# Editing a nanobody against a RelE/ParE family toxin

A tyrosine near the N-terminus, able both to stack and to hydrogen-bond, stands out on a largely helical face of mixed charged and hydrophobic residues. The target is a RelE/ParE family toxin from a type II toxin-antitoxin system of Mucilaginibacter sp. All structures and binding effects here were computed, not measured.

Target: MAGRVILSAKAYADIDRIVEFNNNRNKSDIYSKKFIKSLYQQLKILENHKTVGIKIVEENIYVFIWDQYYIFYNLTGHDNVEISSIYHQKENVSR

Starting nanobody: DVQLQASGGGSVQAGGSLRLSCVASQNIDDFYKMGWYRQVPGSQRERVALIYEEITGAAGSVEGRFTISRDNAKNSIYLQMNNLKPEDSAVYYCRARSTGDYWGQGTQVTVSS

Structure prediction before any mutation:
């Protein structure tokens, strides 16, 4: 059984932030639904190709870039992929 | 108006299993997010598991023990709860989001030692 993709508490909060921002700006959830479906496709890529991201050696973390988003993740036991955070490229990344 | 009906709670000994159900009064494709939350008296509601369309995940405290799923044909989501612990005792609420925010009435889960 292959390892799984696990979203951290922060990753869920980041998804909520992006979704709520888009819903409020657009007065609609159409873009948010598209974002979520596209994100799901990226998570399937990471599940099948765990080292496709760029490794930041000093922090032992990977960055996967898709569209205008960064997905930060690490590899944990049993070949699991843990998503630590998700940011839009224009967001201020403080870590 | 959207109604969410939660069921499946009950009393179980530690190590046991329960399956919670939440039935929506409309097509659940209308919601971009659904999920399960829990609350003990005197605390804030705590996120347990979420489903965004096809993306699922569970909180770290229940990771590997609880699984969320959905059945669009039955307008339902489920929470399969395995290897239950006394600290899982709470009222469990389902939630659905669109531009609106909808909560079910809750179902009690009690896990004894």
């Amino acid at each position: 059984m292959a390892g799984r993709v696990i979203l951290s508490a922060k990753a869920y909060a980041d998804i909520d932030r992006i979704v709520e921002f888009n819903n409020n700006r657009n007065k609609s959830d159409i873009y948010s639904k598209k974002f979520i479906k596209s994100l799901y496709q990226q998570l399937k890529i990471l599940e099948n190709h765990k080292t496709v991201g760029i490794k930041i050696v000093e922090e032992n973390i990977y960055v996967f870039i898709w569209d205008q988003y960064y997905i930060f993740y690490n590899l944990t036991g049993h070949d699991n992929v843990e998503i630590s955070s998700i940011y839009h490229q224009k967001e201020n990344v403080s870590r | 108006d959207v109604q969410l009906q939660a069921s499946g709670g009950g009393s179980v000994q530690a190590g046991g299993s329960l399956r919670l159900s939440c039935v929506a009064s409309q097509n659940i494709d209308d919601f971009y997010k659904m999920g399960w939350y829990r609350q003990v008296p005197g605390s804030q509601r705590e996120r347990v598991a979420l489903i965004y369309e096809e993306i699922t995940g569970a909180a770290g405290s229940v990771e590997g023990r609880f699984t969320i799923s959905r059945d669009n044909a039955k307008n339902s989501i489920y929470l399969q709860m395995n290897n239950l612990k006394p600290e899982d005792s709470a009222v469990y609420y389902c939630r659905a989001r669109s531009t609106g925010d909808y909560w079910g009435q809750g179902t009690q889960v009690t896990v004894s030692s």

Numbering is sequential along each chain. Each trial edited the parent, the best design so far.

## Trial 1: Y32W

Y32W was predicted to boost binding greatly, and became the parent. The starting nanobody had no reliable pose, whereas Trp32 in CDR1 lay against the target's Asp16, Val19, Glu20, Asp29 and Ile36. The broad indole probably suited this hydrophobic patch with its acidic rim.

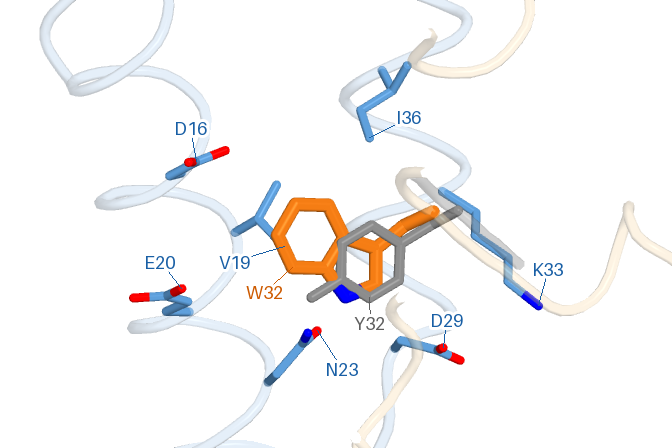
Y32W, with the old side chain gray, the new one orange and target residues, including Val19 and Ile36, blue. Here and below, any dashes link polar atoms that lie close in one sampled model; a bond that most other predictions lack is treated as absent in the text.

## Trial 2: W32Y, E53D, E54R, T56I

W32Y, E53D, E54R and T56I came out far behind in the prediction. Tyr32 hydrogen-bonded to the target's Glu20 and Asn23, but in CDR2, Asp53 only grazed target Ile36, and position 56 lost its backbone hydrogen bond to target Tyr12. New salt bridges elsewhere evidently did not compensate.

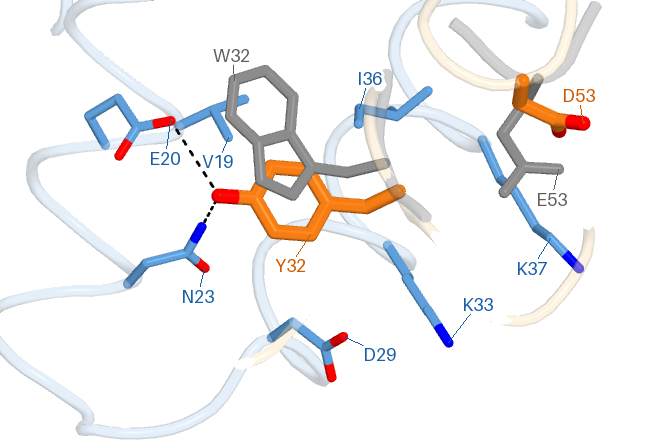
W32Y and E53D near target Glu20, Asn23 and Ile36.

## Trial 3: Y52R

Predicted affinity was much lower with Y52R, and no reliable pose remained. Tyr52 had packed against the target's Tyr12, Ile15 and Ile36 and hydrogen-bonded to its Asp16. In this parent, a flexible cation apparently could not replace the ring.

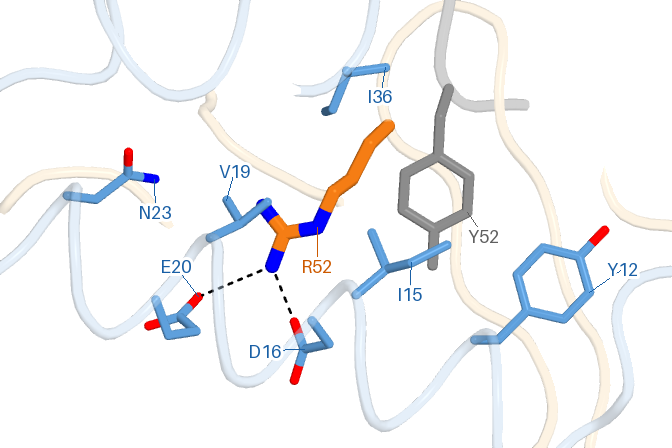
Y52R near target Tyr12, Ile15 and Asp16.

## Trial 4: D29E, I55A

D29E with I55A was expected to hurt badly, leaving the pose uncertain. The binder's Asp29 had made a backbone hydrogen bond with target Lys33, while Ile55 had nestled among target Leu7, Leu39, Tyr40 and Leu43. Alanine may have underfilled that patch, though it was not tested alone.

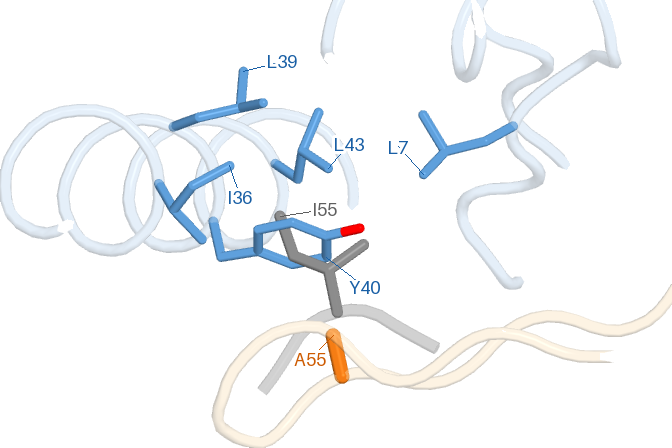
I55A near target Leu7, Leu39, Tyr40 and Leu43.

## Trial 5: E53A, E54D, R97L, T99K

E53A, E54D, R97L and T99K were predicted to diminish binding sharply. No dependable pose was found. The original side chains had touched the target's Ile36, Tyr40, Glu20 and Ser28, respectively. Leucine could not reproduce the salt bridge from Arg97 in CDR3 to Glu20, one plausible cost.

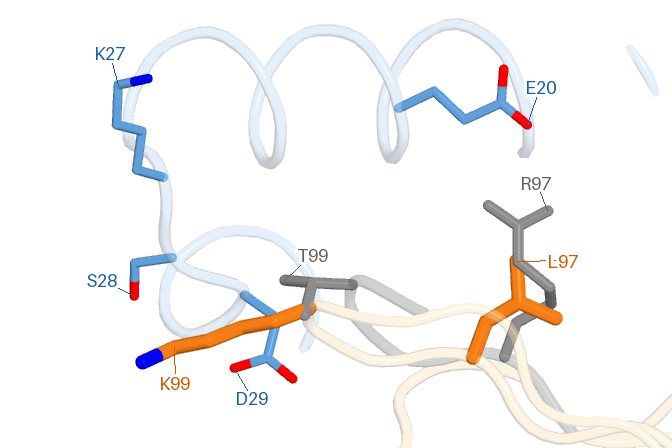
T99K and R97L near target Glu20 and Ser28.

## Trial 6: W32Y, E54R, I55L, G57S

The combination of W32Y, E54R, I55L and G57S was expected to reduce affinity greatly. Tyr32 covered less of the target than tryptophan had, and Leu55 missed target Leu7 and Leu39. Ser57 packed against target Tyr12, where glycine had made a backbone hydrogen bond. These losses may have added up.

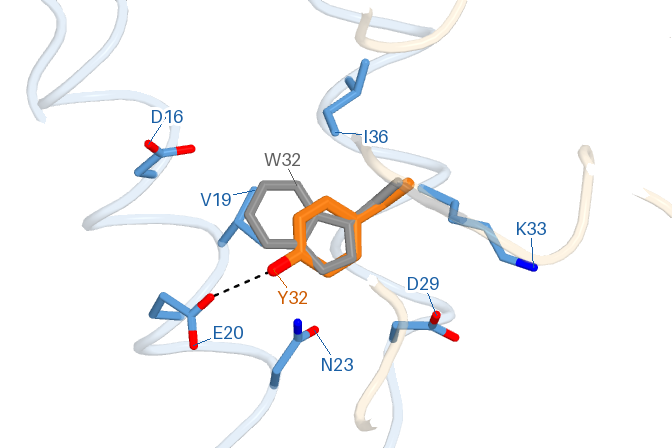
W32Y near target Val19, Glu20 and Ile36.

## Trial 7: D29Q, G57M

With D29Q and G57M, predicted affinity was lower. Gln29 kept the backbone hydrogen bond to target Lys33. Met57 reached target Leu7 but gave up the backbone bond to Tyr12, possibly a poor exchange.

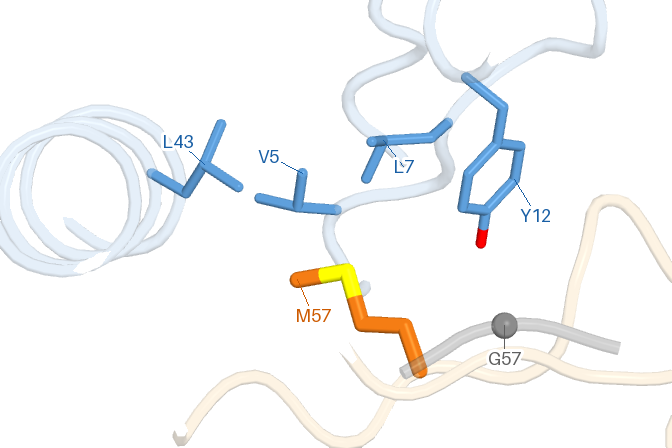
G57M near target Leu7 and Tyr12.

## Trial 8: I55L

I55L alone came out behind in the prediction. Leucine retained the target's Leu7, Tyr40 and Leu43 but lost Leu39. The two side chains are isomers, so isoleucine's branching probably fitted better in this pose.

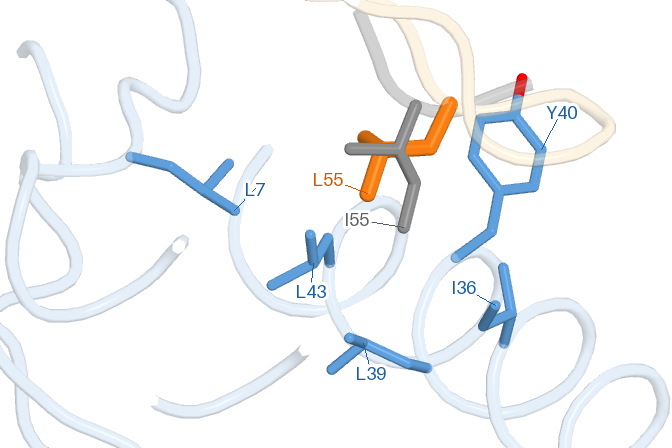
I55L near target Leu39, Tyr40 and Leu43.

## Trial 9: D30Q, I55M, R97N, S98T

D30Q, I55M, R97N and S98T were expected to hurt considerably. The pose shifted, and neither Gln30 nor Asn97 held a steady contact, removing a backbone bond to target Lys33 and the bridge to target Glu20. Met55 still met target Tyr40 and Leu43, but Trp32 left target Asp16 and Glu20.

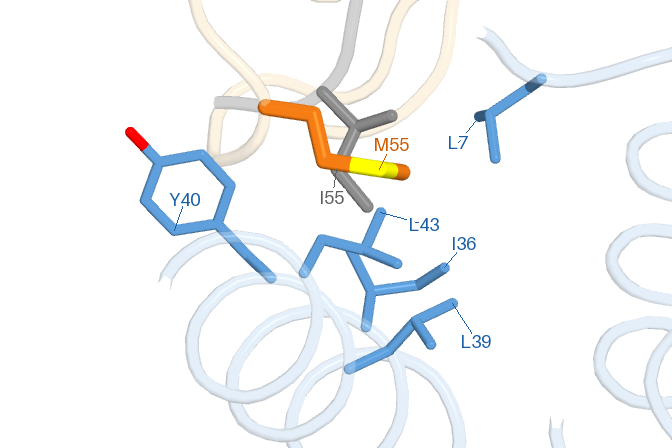
I55M near target Ile36, Tyr40 and Leu43.

## Trial 10: R97H

R97H was predicted to diminish binding severely. Shorter and mostly neutral, histidine made no steady contact where arginine had paired with target Glu20. The binder moved, drawing Trp32 off target Asp16 and Glu20, and Tyr52 off target Tyr12. This single edit suggested that the salt bridge anchored the pose.

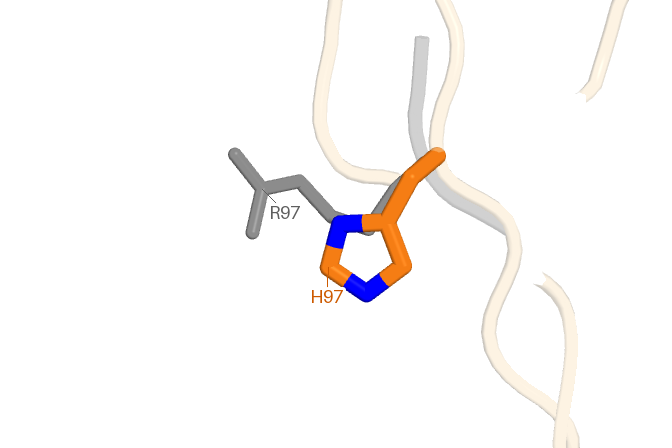
R97H, with the old binder laid onto the new pose and no target residue close enough to draw.

## Trial 11: E53F, T56M

E53F with T56M was expected to enhance affinity greatly, and the pair was carried forward. Glu53 had touched only target Ile36; in a shifted pose, Phe53 also lay against target Asp29, Ser32 and Lys33. Met56 traded the backbone bond to target Tyr12 for packing on Ile36, Leu39 and Tyr40. Burying more nonpolar surface probably helped, though neither edit was isolated.

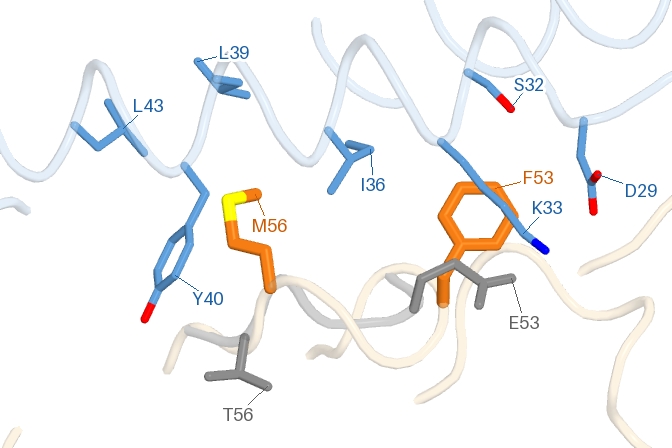
E53F and T56M near target Lys33, Ile36 and Tyr40, with the old binder laid onto the new pose.

## Trial 12: W32N, Y52M, F53T, M56I

Predicted affinity was far lower after W32N, Y52M, F53T and M56I. The pose became unreliable, perhaps because the binder lost all the rings that had covered the target's Tyr12, Ile15, Val19 and Ile36.

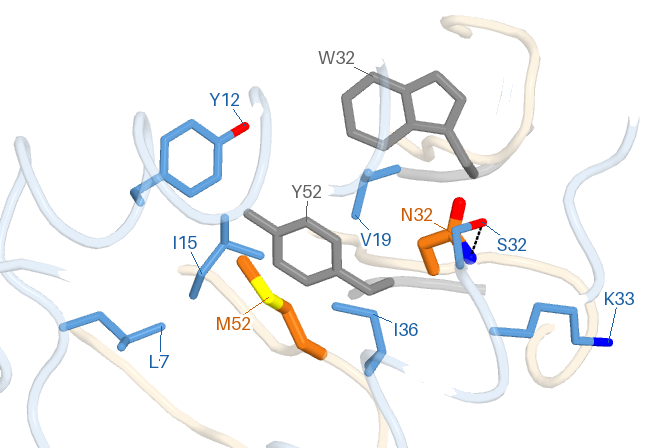
Y52M and W32N near target Tyr12, Val19 and Ile36.

## Trial 13: M56D, A58M

M56D with A58M left predicted binding about the same, and the parent was kept. Asp56 made no steady contact, while Met58 reached target Tyr40 and Leu43 instead of Tyr12, and Ile55 gained target Tyr40. The neighbors may have replaced the packing lost with Met56.

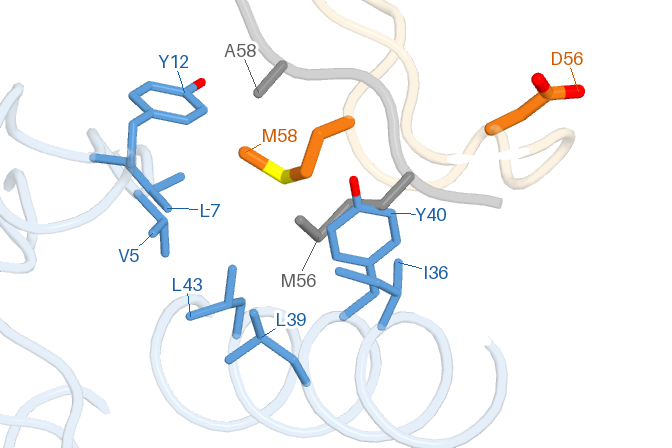
A58M and M56D near target Tyr40 and Leu43.

## Trial 14: F53V, I55L, M56T, S98G

F53V, I55L, M56T and S98G came out well behind in the prediction. As the pose moved, Val53 kept only target Ile36, and Thr56 merely brushed target Tyr12. Leu55 settled among target Leu7, Leu39, Tyr40 and Leu43, apparently without offsetting those losses.

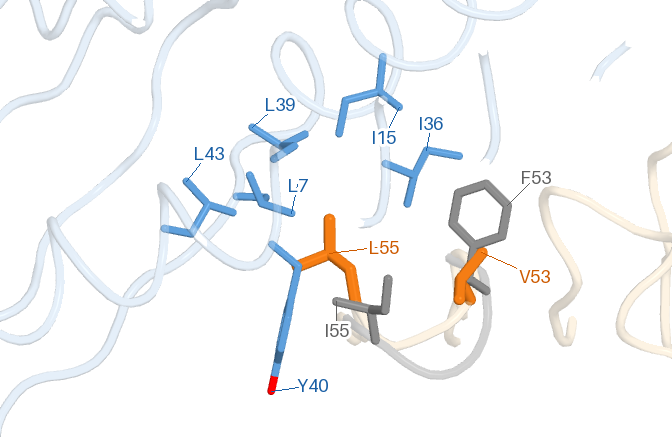
I55L and F53V near target Ile36 and Tyr40, with the old binder laid onto the new pose.

## Trial 15: Y52L, F53V, I55L, R97Y

Y52L, F53V, I55L and R97Y were expected to reduce affinity steeply, and gave no trustworthy pose. They removed both CDR2 rings and the side chains bonded to target Asp16 and Glu20, so no single cause could be identified.

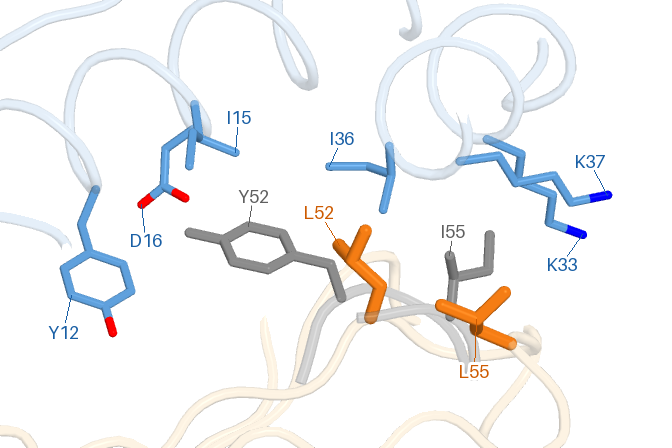
Y52L and I55L near target Asp16 and Ile36, with the variant laid onto the parent's pose.

## Trial 16: F53R, R97K

F53R with R97K was predicted to diminish binding. Lys97 preserved the bridge to target Glu20 in a shifted pose. Arg53 still touched target Ile36 but brought its positive charge close to target Lys33, a likely source of repulsion.

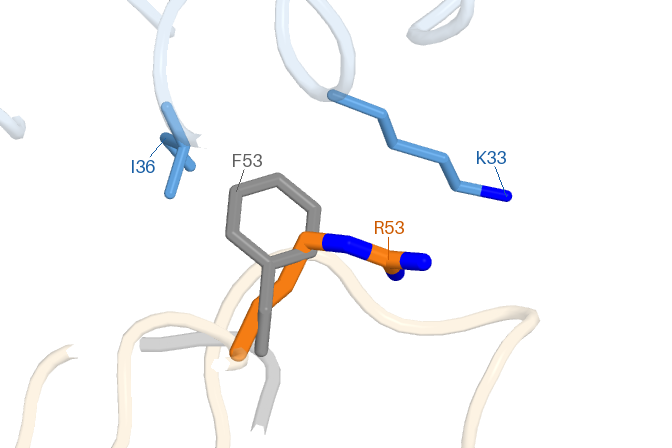
F53R near target Lys33 and Ile36, with the old binder laid onto the new pose.

## Trial 17: Y52R, I55L, G57S, S98T

Y52R, I55L, G57S and S98T came out ahead in the prediction and were kept. In another pose shift, Arg52 stayed against target Tyr12 and formed a salt bridge with Asp16, replacing tyrosine's hydrogen bond. Leu55 moved from target Lys33, Ile36 and Lys37 to Tyr40. Ser57 gained target Tyr12, and Thr98 grazed target Asn23 and Asp29.

Y52R and I55L had each lowered predicted affinity in the earlier parent. Phe53 may now have supplied enough packing on target Ile36 to free position 52 for a charged role, but no variant tested this.

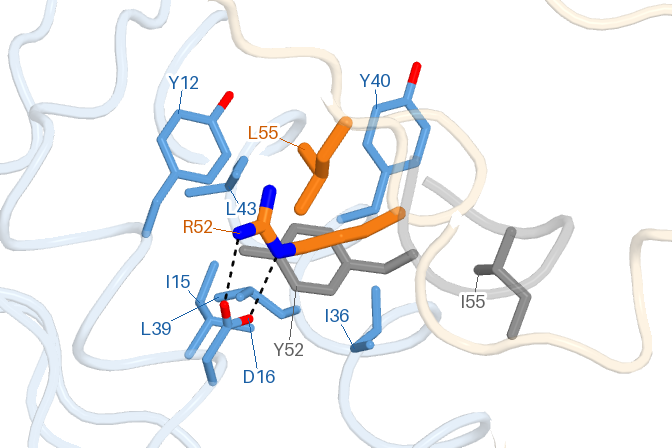
Y52R and I55L near target Tyr12, Asp16 and Tyr40.

## The resulting design

The trial 17 design was the best overall, with a confidently modelled interface and predicted affinity far above the start. It carried Y32W, Y52R, E53F, I55L, T56M, G57S and S98T.

Final nanobody: DVQLQASGGGSVQAGGSLRLSCVASQNIDDFWKMGWYRQVPGSQRERVALIRFELMSAAGSVEGRFTISRDNAKNSIYLQMNNLKPEDSAVYYCRARTTGDYWGQGTQVTVSS

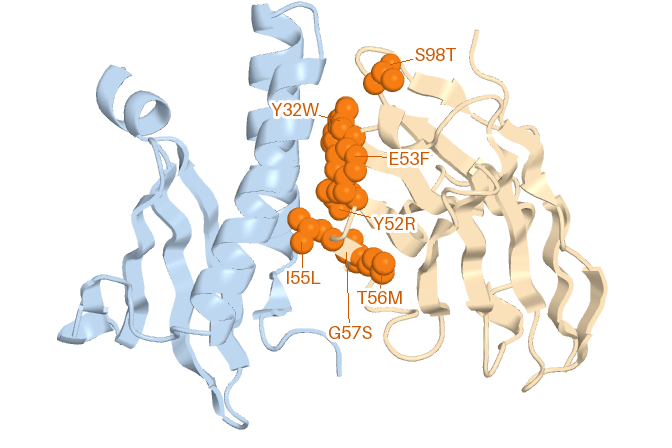
The final complex, with the target pale blue, the binder pale orange and side chains that differ from the start as orange spheres.

## What this target wants

The predictions favored large aromatics over the target's Val19 and Ile36, supplied by the binder's Trp32 and Phe53. They also favored cations facing its acidic residues: the binder's Arg97 paired with Glu20, and its Lys33 and Arg52 with Asp16. Arginine at 52 succeeded only alongside other CDR2 edits; before that, tyrosine was preferred.

The target's Tyr40 was covered by the binder's Glu54 and Leu55, and every leading design with a reliable pose kept a branched hydrophobe at 55. Target Tyr12 met Arg52, the small Ser57 and the backbone of Met56, whose side chain appeared replaceable when Met58 was present.

The predictions argued against losing the positive charge at binder position 97 and, less directly, against smaller side chains at 32 and 53 or a cation beside target Lys33. Because the pose shifted repeatedly, preferences in CDR2 depended on the surrounding sequence.